The target is a DUF427 domain-containing protein from Acuticoccus: MPNPAPGFRARPDHKVLVDSGPDAVTVRYGDAIVAASTAGLVVREDGYPARAYVPRDDVDVQLIPSEHTTYCPFKGRTVYFHVTVAGTRLADAAWSYPEPYDEMERIAGHVAFDDRFEIAIG

The starting binder is a 118-residue nanobody: ELQLVESGGGLVQAGGSLTVSCAASGFTFSKVPMGWSRQAPGKERELVAYIFSEGKAIYEDTVKGRFTISRDNAKNTLYLQMNSLKPEDTAMYYCARFADGPGGPDYWGQGTQVTVSG

Computed backbone of the complex, before any changes:
Amino acid sequence: MPNPAPGFRARPDHKVLVDSGPDAVTVRYGDAIVAASTAGLVVREDGYPARAYVPRDDVDVQLIPSEHTTYCPFKGRTVYFHVTVAGTRLADAAWSYPEPYDEMERIAGHVAFDDRFEIAIG
Amino acid sequence: ELQLVESGGGLVQAGGSLTVSCAASGFTFSKVPMGWSRQAPGKERELVAYIFSEGKAIYEDTVKGRFTISRDNAKNTLYLQMNSLKPEDTAMYYCARFADGPGGPDYWGQGTQVTVSG
Repeated sequence: MPNPAPGFRARPDHKVLVDSGPDAVTVRYGDAIVAASTAGLVVREDGYPARAYVPRDDVDVQLIPSEHTTYCPFKGRTVYFHVTVAGTRLADAAWSYPEPYDEMERIAGHVAFDDRFEIAIG
Repeated sequence: ELQLVESGGGLVQAGGSLTVSCAASGFTFSKVPMGWSRQAPGKERELVAYIFSEGKAIYEDTVKGRFTISRDNAKNTLYLQMNSLKPEDTAMYYCARFADGPGGPDYWGQGTQVTVSG
């Protein structure tokens, strides 16, 4: 069933590009590795810094579902996770798009992390 | 402290019009997208309308052509003008702040009730 993103009708010039990442994406919290993947994606979107998305299976820490949700008109409904790492619980620190719009289907099954994490791409 | 305060709800006859508003504080209103969601009894909360910081709008299909979202960035105020109201529009209407991309907003405030009779 087609699920096109409504954002592109309102902003046809808005660019969101999904690239295969470099050889490695590593997500850290202090000395702790949160995720490490050779199958990460890099989302490049007008007006925002590039954001890494890693396959859920490559996340090495507990992700606890949150009741927090939001919305992106280019990607879809956003669900959040609390991240537990190194004895610390980081509220709403990671997110995913469980049913992304057609234009963003590649990020299905992937998780992104907020700016509290150190994210190395490359 | 981030606050979103909705107002303007009430009882209205089918076919009528109503404007709800949302006063925002505690963040740079002019730089973030905003929206309205609603929740009818026994239903999930649904997005009604979304407005980019520069004023371009997106609507759910069931309200397109009847509802108009707008913003006054100088007054930090979000509006939803609802025309041709139907009983199925009866719901609690919530003002929402959305971030472009991840880390988006919580819904704030208690909402404002819109009840459409007839």

Residues are numbered sequentially along each chain, not by an antibody scheme. The site consists largely of target loops. Binder L47, Y50 and F98 gather around target Y71, while F52 and I58 in the binder's CDR2 together cover target P6, A10, R11, P73 and F74. Beside them, binder E54 forms a salt bridge with target R11. The binder's CDR3 extends toward target Y48, Y80 and W95.

All structures and outcomes here are computed from models of the interface, not measured. Each candidate is made from the incumbent, the best design so far, and compared with it.

## Candidate 1

E54Y/G103Y is predicted to bind more loosely than the starting design, which remains the incumbent. Binder E54 gives up the charge that pairs with target R11, and G103, whose backbone hydrogen-bonds to target Y80, acquires a bulky ring. Either could be costly, but the variant cannot be placed reliably, so its contacts are unknown.

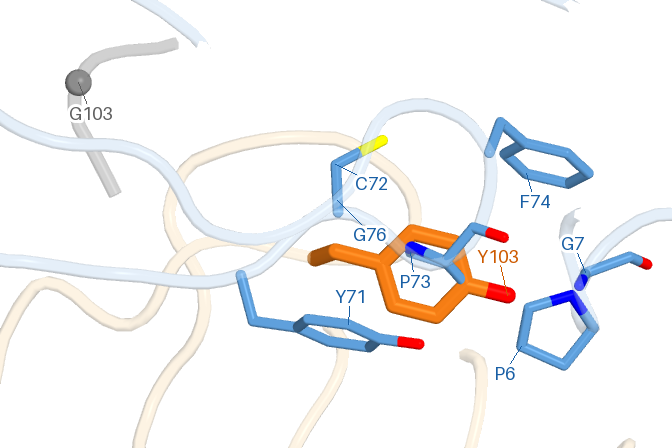
G103Y is laid onto the earlier pose near target Y71, P73 and F74, with the old side chain gray, the new one orange and target residues blue. Each close-up shows one of several predicted models, with close polar atoms joined by dashes; the discussion ignores those that don't recur across predictions.

## Candidate 2

In predicted binding, the M34L/A99P variant is essentially unchanged, and it is not adopted. Binder position 34, in CDR1, makes no lasting target contact with either side chain. Position 99, in CDR3, trades a faint touch on target Y71 for one on T70. Such marginal involvement probably explains the indifference.

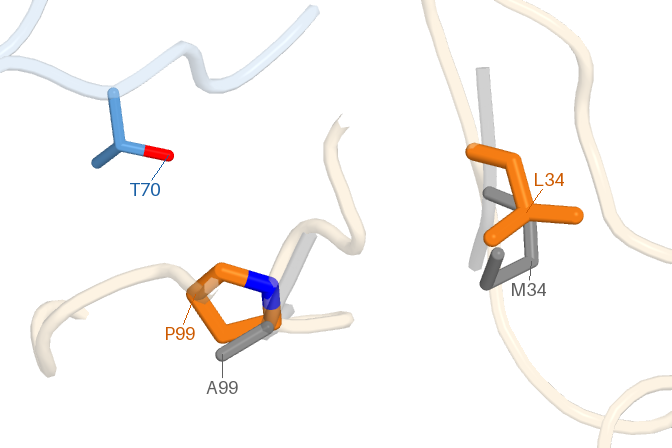
A99P and M34L are shown with target T70.

## Candidate 3

Versus the incumbent, I58T/P105S is expected to bind worse and is dropped. Binder I58 rests against target P6, A10 and P73, a nonpolar patch that may suit the smaller, more polar threonine poorly. Binder P105 only grazes target H68 and T70. No dependable pose emerges to show which substitution matters.

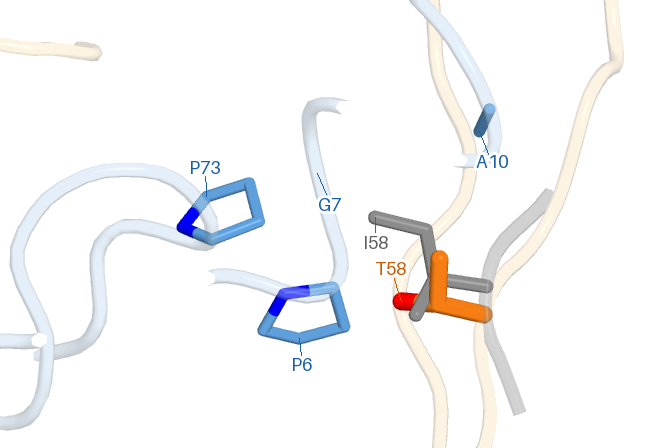
I58T is shown beside target P6, A10 and P73.

## Candidate 4

If the binder undergoes E54T/D100W, its complex is predicted to form less readily, so the incumbent stays. Threonine cannot replace the salt bridge from binder E54 to target R11, and tryptophan puts a large ring where D100 hydrogen-bonds to target Y48. Both are plausible costs, though the new arrangement is uncertain.

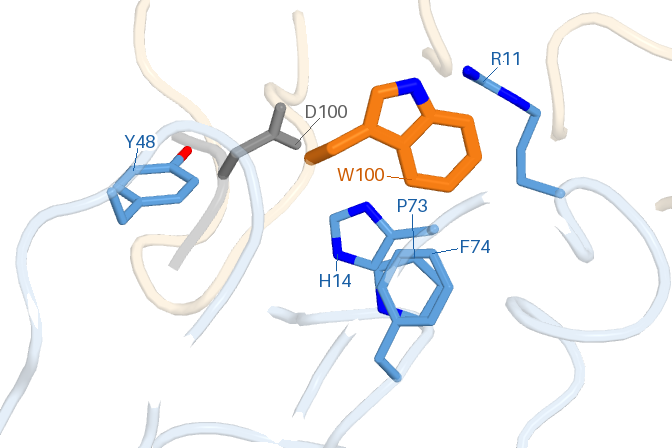
D100W is shown with target R11, H14, Y48 and F74.

## Candidate 5

The computed effect of K56M/P102M/G104F on binding is negative, and none of the three is kept. In the incumbent, K56 hydrogen-bonds to the backbone of target A10, P102 lies against target W95, and the G104 backbone bonds to target Y80. Replacing both proline and glycine may reshape CDR3, but there is no trustworthy pose to check.

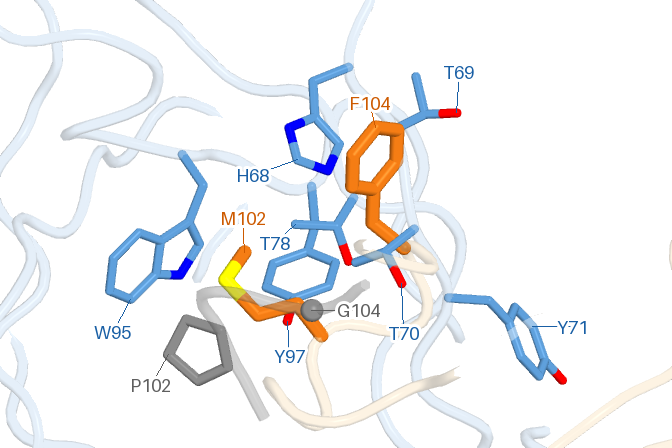
P102M and G104F are laid onto the earlier pose near target H68, T70 and W95.

## Candidate 6

According to the prediction, F52Y/E54Y/D100N binds worse than the incumbent, which stands. Binder F52, lying against target R11, P73 and F74, gains a hydroxyl. Binder positions 54 and 100 lose their charges beside target R11 and Y48, respectively. The pose is unresolved, but the missing salt bridge is again a suspect.

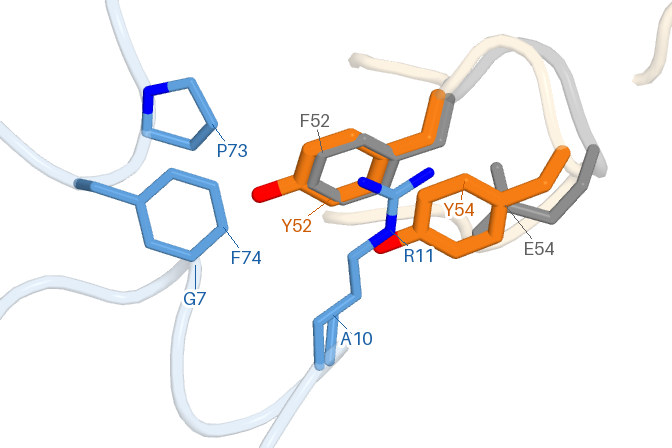
F52Y and E54Y are laid onto the earlier pose beside target R11, P73 and F74.

## Candidate 7

I58L/D100L is modelled as a looser binder and is set aside. Leucine keeps binder position 58 hydrophobic but changes the shape offered to target P6, A10 and P73. At position 100, it removes the side chain's ability to hydrogen-bond to target Y48. The variant's placement is too uncertain to blame either.

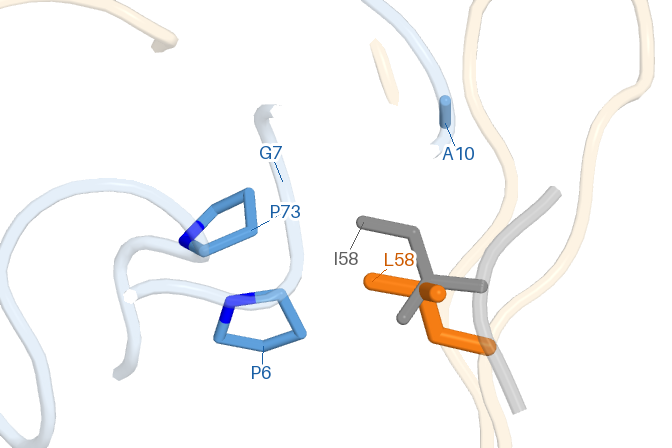
I58L is shown beside target P6, A10 and P73.

## Candidate 8

In predicted binding, the G101S/P105R variant is greatly improved, and it becomes the incumbent. Two glancing CDR3 contacts become substantial: binder S101 now sits against target Y48, and R105 against target H68. Binder D106 also gains a hydrogen bond to the backbone of target Y71, while G103 loses its bond to target Y80.

Replacing glycine restricts a backbone, whereas replacing proline frees it, so the loop may settle into a better fit. The gain belongs to the pair, since neither substitution is tested alone.

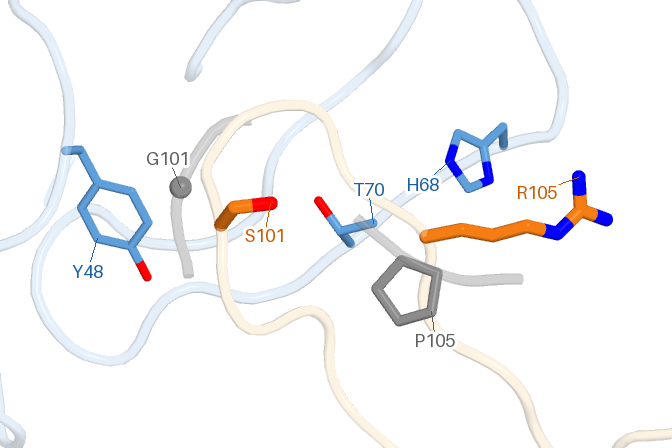
P105R and G101S are shown with target Y48, H68 and T70.

## Candidate 9

Versus the incumbent, F52D/D106T is predicted to bind far worse and is discarded. Binder F52 spans target A10, R11, P73 and F74, and aspartate would leave a small charged group on this mostly nonpolar surface. D106T may also disturb the contact with target T70 and the bond to Y71. The model offers no reliable replacement contacts.

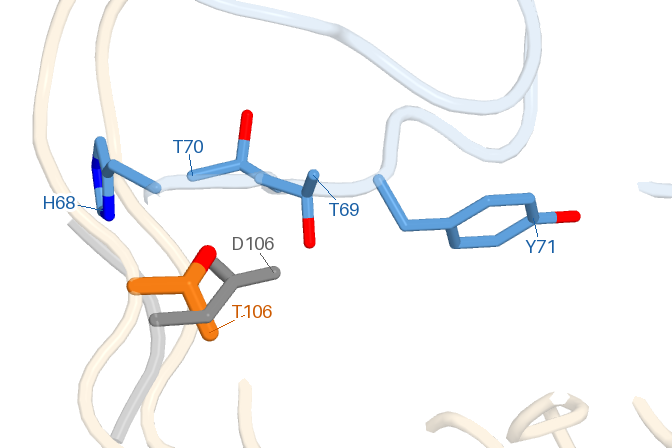
D106T is shown beside target H68, T69, T70 and Y71.

## Candidate 10

With D100A/D106E, the complex is expected to form more readily, and both substitutions are carried forward. Binder E106 preserves the contact with target T70 and the hydrogen bond to the Y71 backbone, and adds a salt bridge to target R77. Glutamate's extra methylene presumably supplies the reach.

Binder D100 by now bonds to target Y48 only through its backbone, which alanine also does. Elsewhere, binder I58 regains contact with target P73.

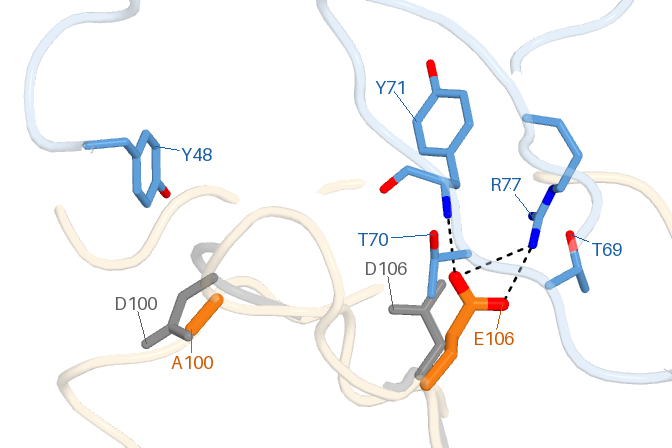
D106E and D100A are shown with target Y48, T70, Y71 and R77.

## Candidate 11

The predicted effect of G103Y/G104I/R105Y on binding is strongly negative, so the incumbent is retained. There, binder R105 now forms a salt bridge with target D92. Tyrosine still touches target H68 and D92 but has no charge to offer. Binder I104 merely brushes target T70, lacking the backbone hydrogen bonds that G104 makes to target H68 and Y80.

Binder Y103 reaches target D114, and P102 leaves target Y48 for W95 and Y80, but these gains apparently do not compensate.

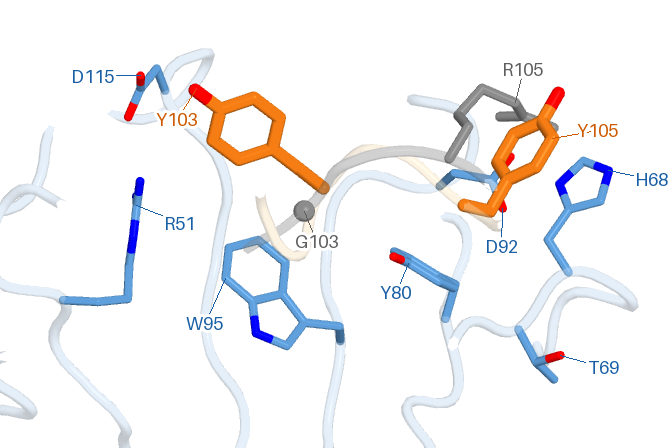
R105Y and G103Y are shown with target H68, Y80, D92 and W95.

## Candidate 12

According to the prediction, F52D/G103V/E106W binds far worse than the incumbent, and it is rejected. The binder again loses the F52 ring, while tryptophan at 106 cannot form the salt bridge to target R77. Valine adds bulk where G103 skims target Y80 and W95. The variant has no well-defined pose, and these effects cannot be separated.

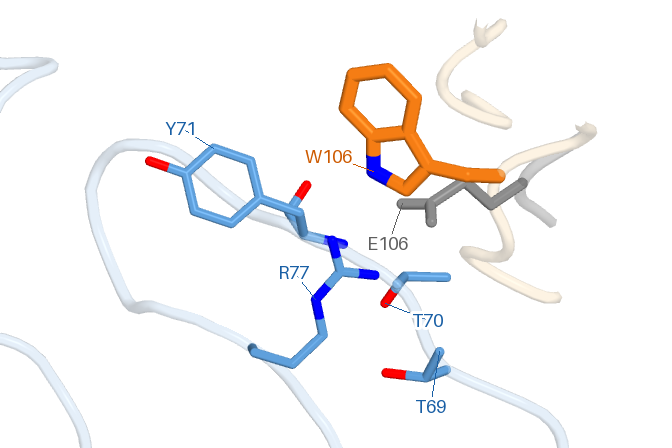
E106W is laid onto the earlier pose near target T70, Y71 and R77.

## Candidate 13

Y50L/R105L is computed to bind much more loosely and is not kept. Binder L50 still meets target P73 but loses Y71. Binder L105 gives up target H68 and D92, instead forming a backbone-to-backbone hydrogen bond with Y71.

The whole pose shifts. Binder E44, F98 and S101 gain contacts with target R77, P73 and R51, respectively, while binder F52 and I58 leave P73 and K56 leaves A10. This suggests that one or both replaced residues help hold the binder in register.

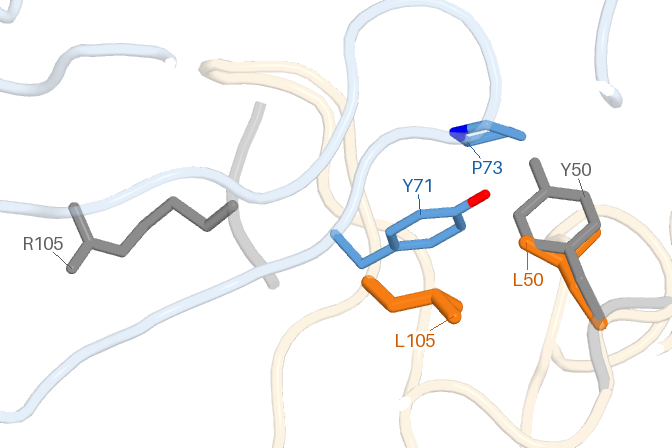
R105L and Y50L are shown near target Y71 and P73, with the old binder laid onto the new pose.

## Candidate 14

In modelled binding, the V32A/G103T/G104S variant is improved, and it takes over as the incumbent. Binder T103 settles against target W95, which glycine scarcely reaches. Binder S104 loses the backbone bonds to target H68 and Y80, but P102 takes up a backbone bond to Y80 and moves from target Y48 onto W95. Binder position 32 has no consistent contact before or after.

Fuller coverage of W95 is a plausible explanation, though no substitution is isolated. Candidate 11 shows the same exchange at positions 102 and 104, so that exchange alone does not decide the outcome.

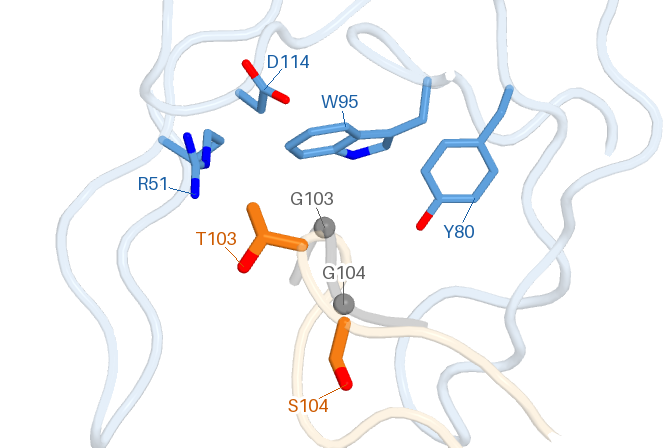
G104S and G103T are shown with target R51, Y80, W95 and D114.

## Candidate 15

Versus the incumbent, K56F/I58T is predicted to bind worse and is dropped. Binder position 56 moves its contact from target A10 to R11, and T58 keeps only target P6, losing A10 and P73. Neither position now covers A10, so thinner nonpolar packing is a likely cause.

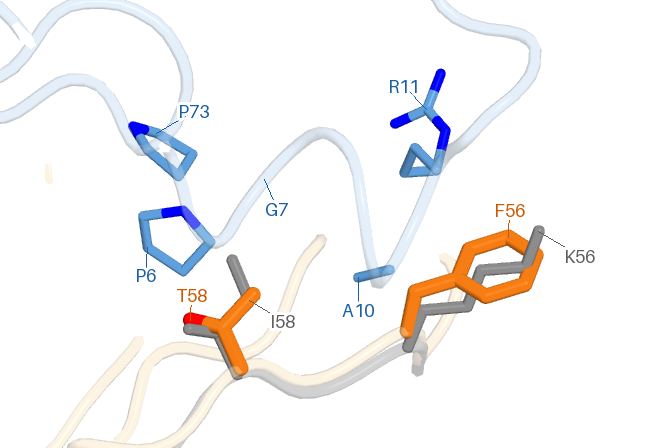
I58T and K56F are shown with target P6, A10, R11 and P73.

## Candidate 16

If the binder undergoes E54W/K56M, its complex is expected to form far less readily, and the incumbent stands. Binder M56 touches target A10 as lysine does. Binder W54, however, replaces the salt bridge to target R11 with simple packing, and F52 loses its own contact with that arginine. The contacts point toward position 54, without clearing K56M.

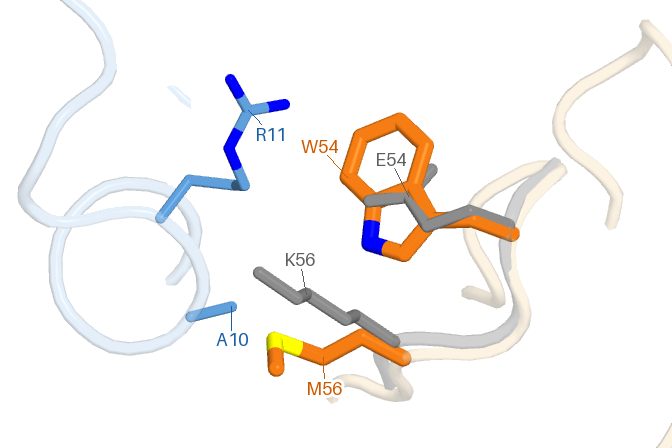
K56M and E54W are shown beside target A10 and R11.

## The resulting design

The best design is candidate 14, which carries V32A/D100A/G101S/G103T/G104S/P105R/D106E. It is predicted to bind far better than the start, with a confidently modelled interface.

Its sequence is: ELQLVESGGGLVQAGGSLTVSCAASGFTFSKAPMGWSRQAPGKERELVAYIFSEGKAIYEDTVKGRFTISRDNAKNTLYLQMNSLKPEDTAMYYCARFAASPTSREYWGQGTQVTVSG

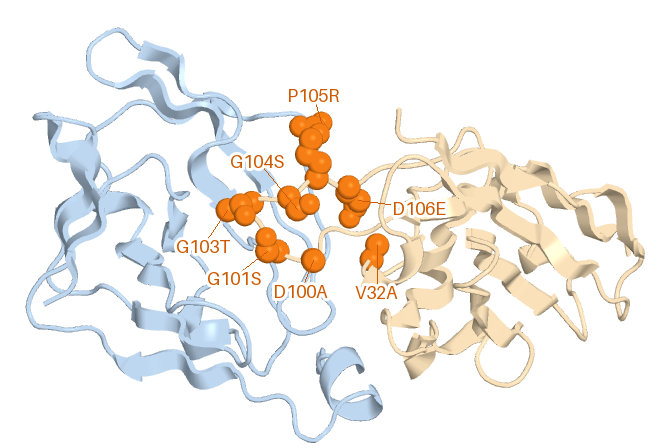
The whole final complex shows the target in pale blue and the binder in pale orange, with side chains that differ from the start as orange spheres.

## What this target wants

The predictions favor a binder that keeps its hydrophobic face: L47, Y50 and F98 around target Y71, an aromatic F52 over target P73 and F74, and I58 against target P6, A10 and P73. They also favor complementary charges, with binder E54 facing target R11, R105 facing D92, and a glutamate at 106 long enough to reach R77.

Within the binder's CDR3, compact side chains fare best: S101 against target Y48, and P102 and T103 against target W95. The backbone at binder positions 100 and 102 supplies hydrogen bonds to target Y48 and Y80, and alanine suffices at 100.

The predictions disfavor removing any of the three paired charges, shrinking the aromatic residues at binder positions 50 and 52, placing threonine at 58, and adding large hydrophobic side chains at 100, 103 or 104. Because every candidate combines substitutions, each of these preferences is inferred from contacts and shared outcomes.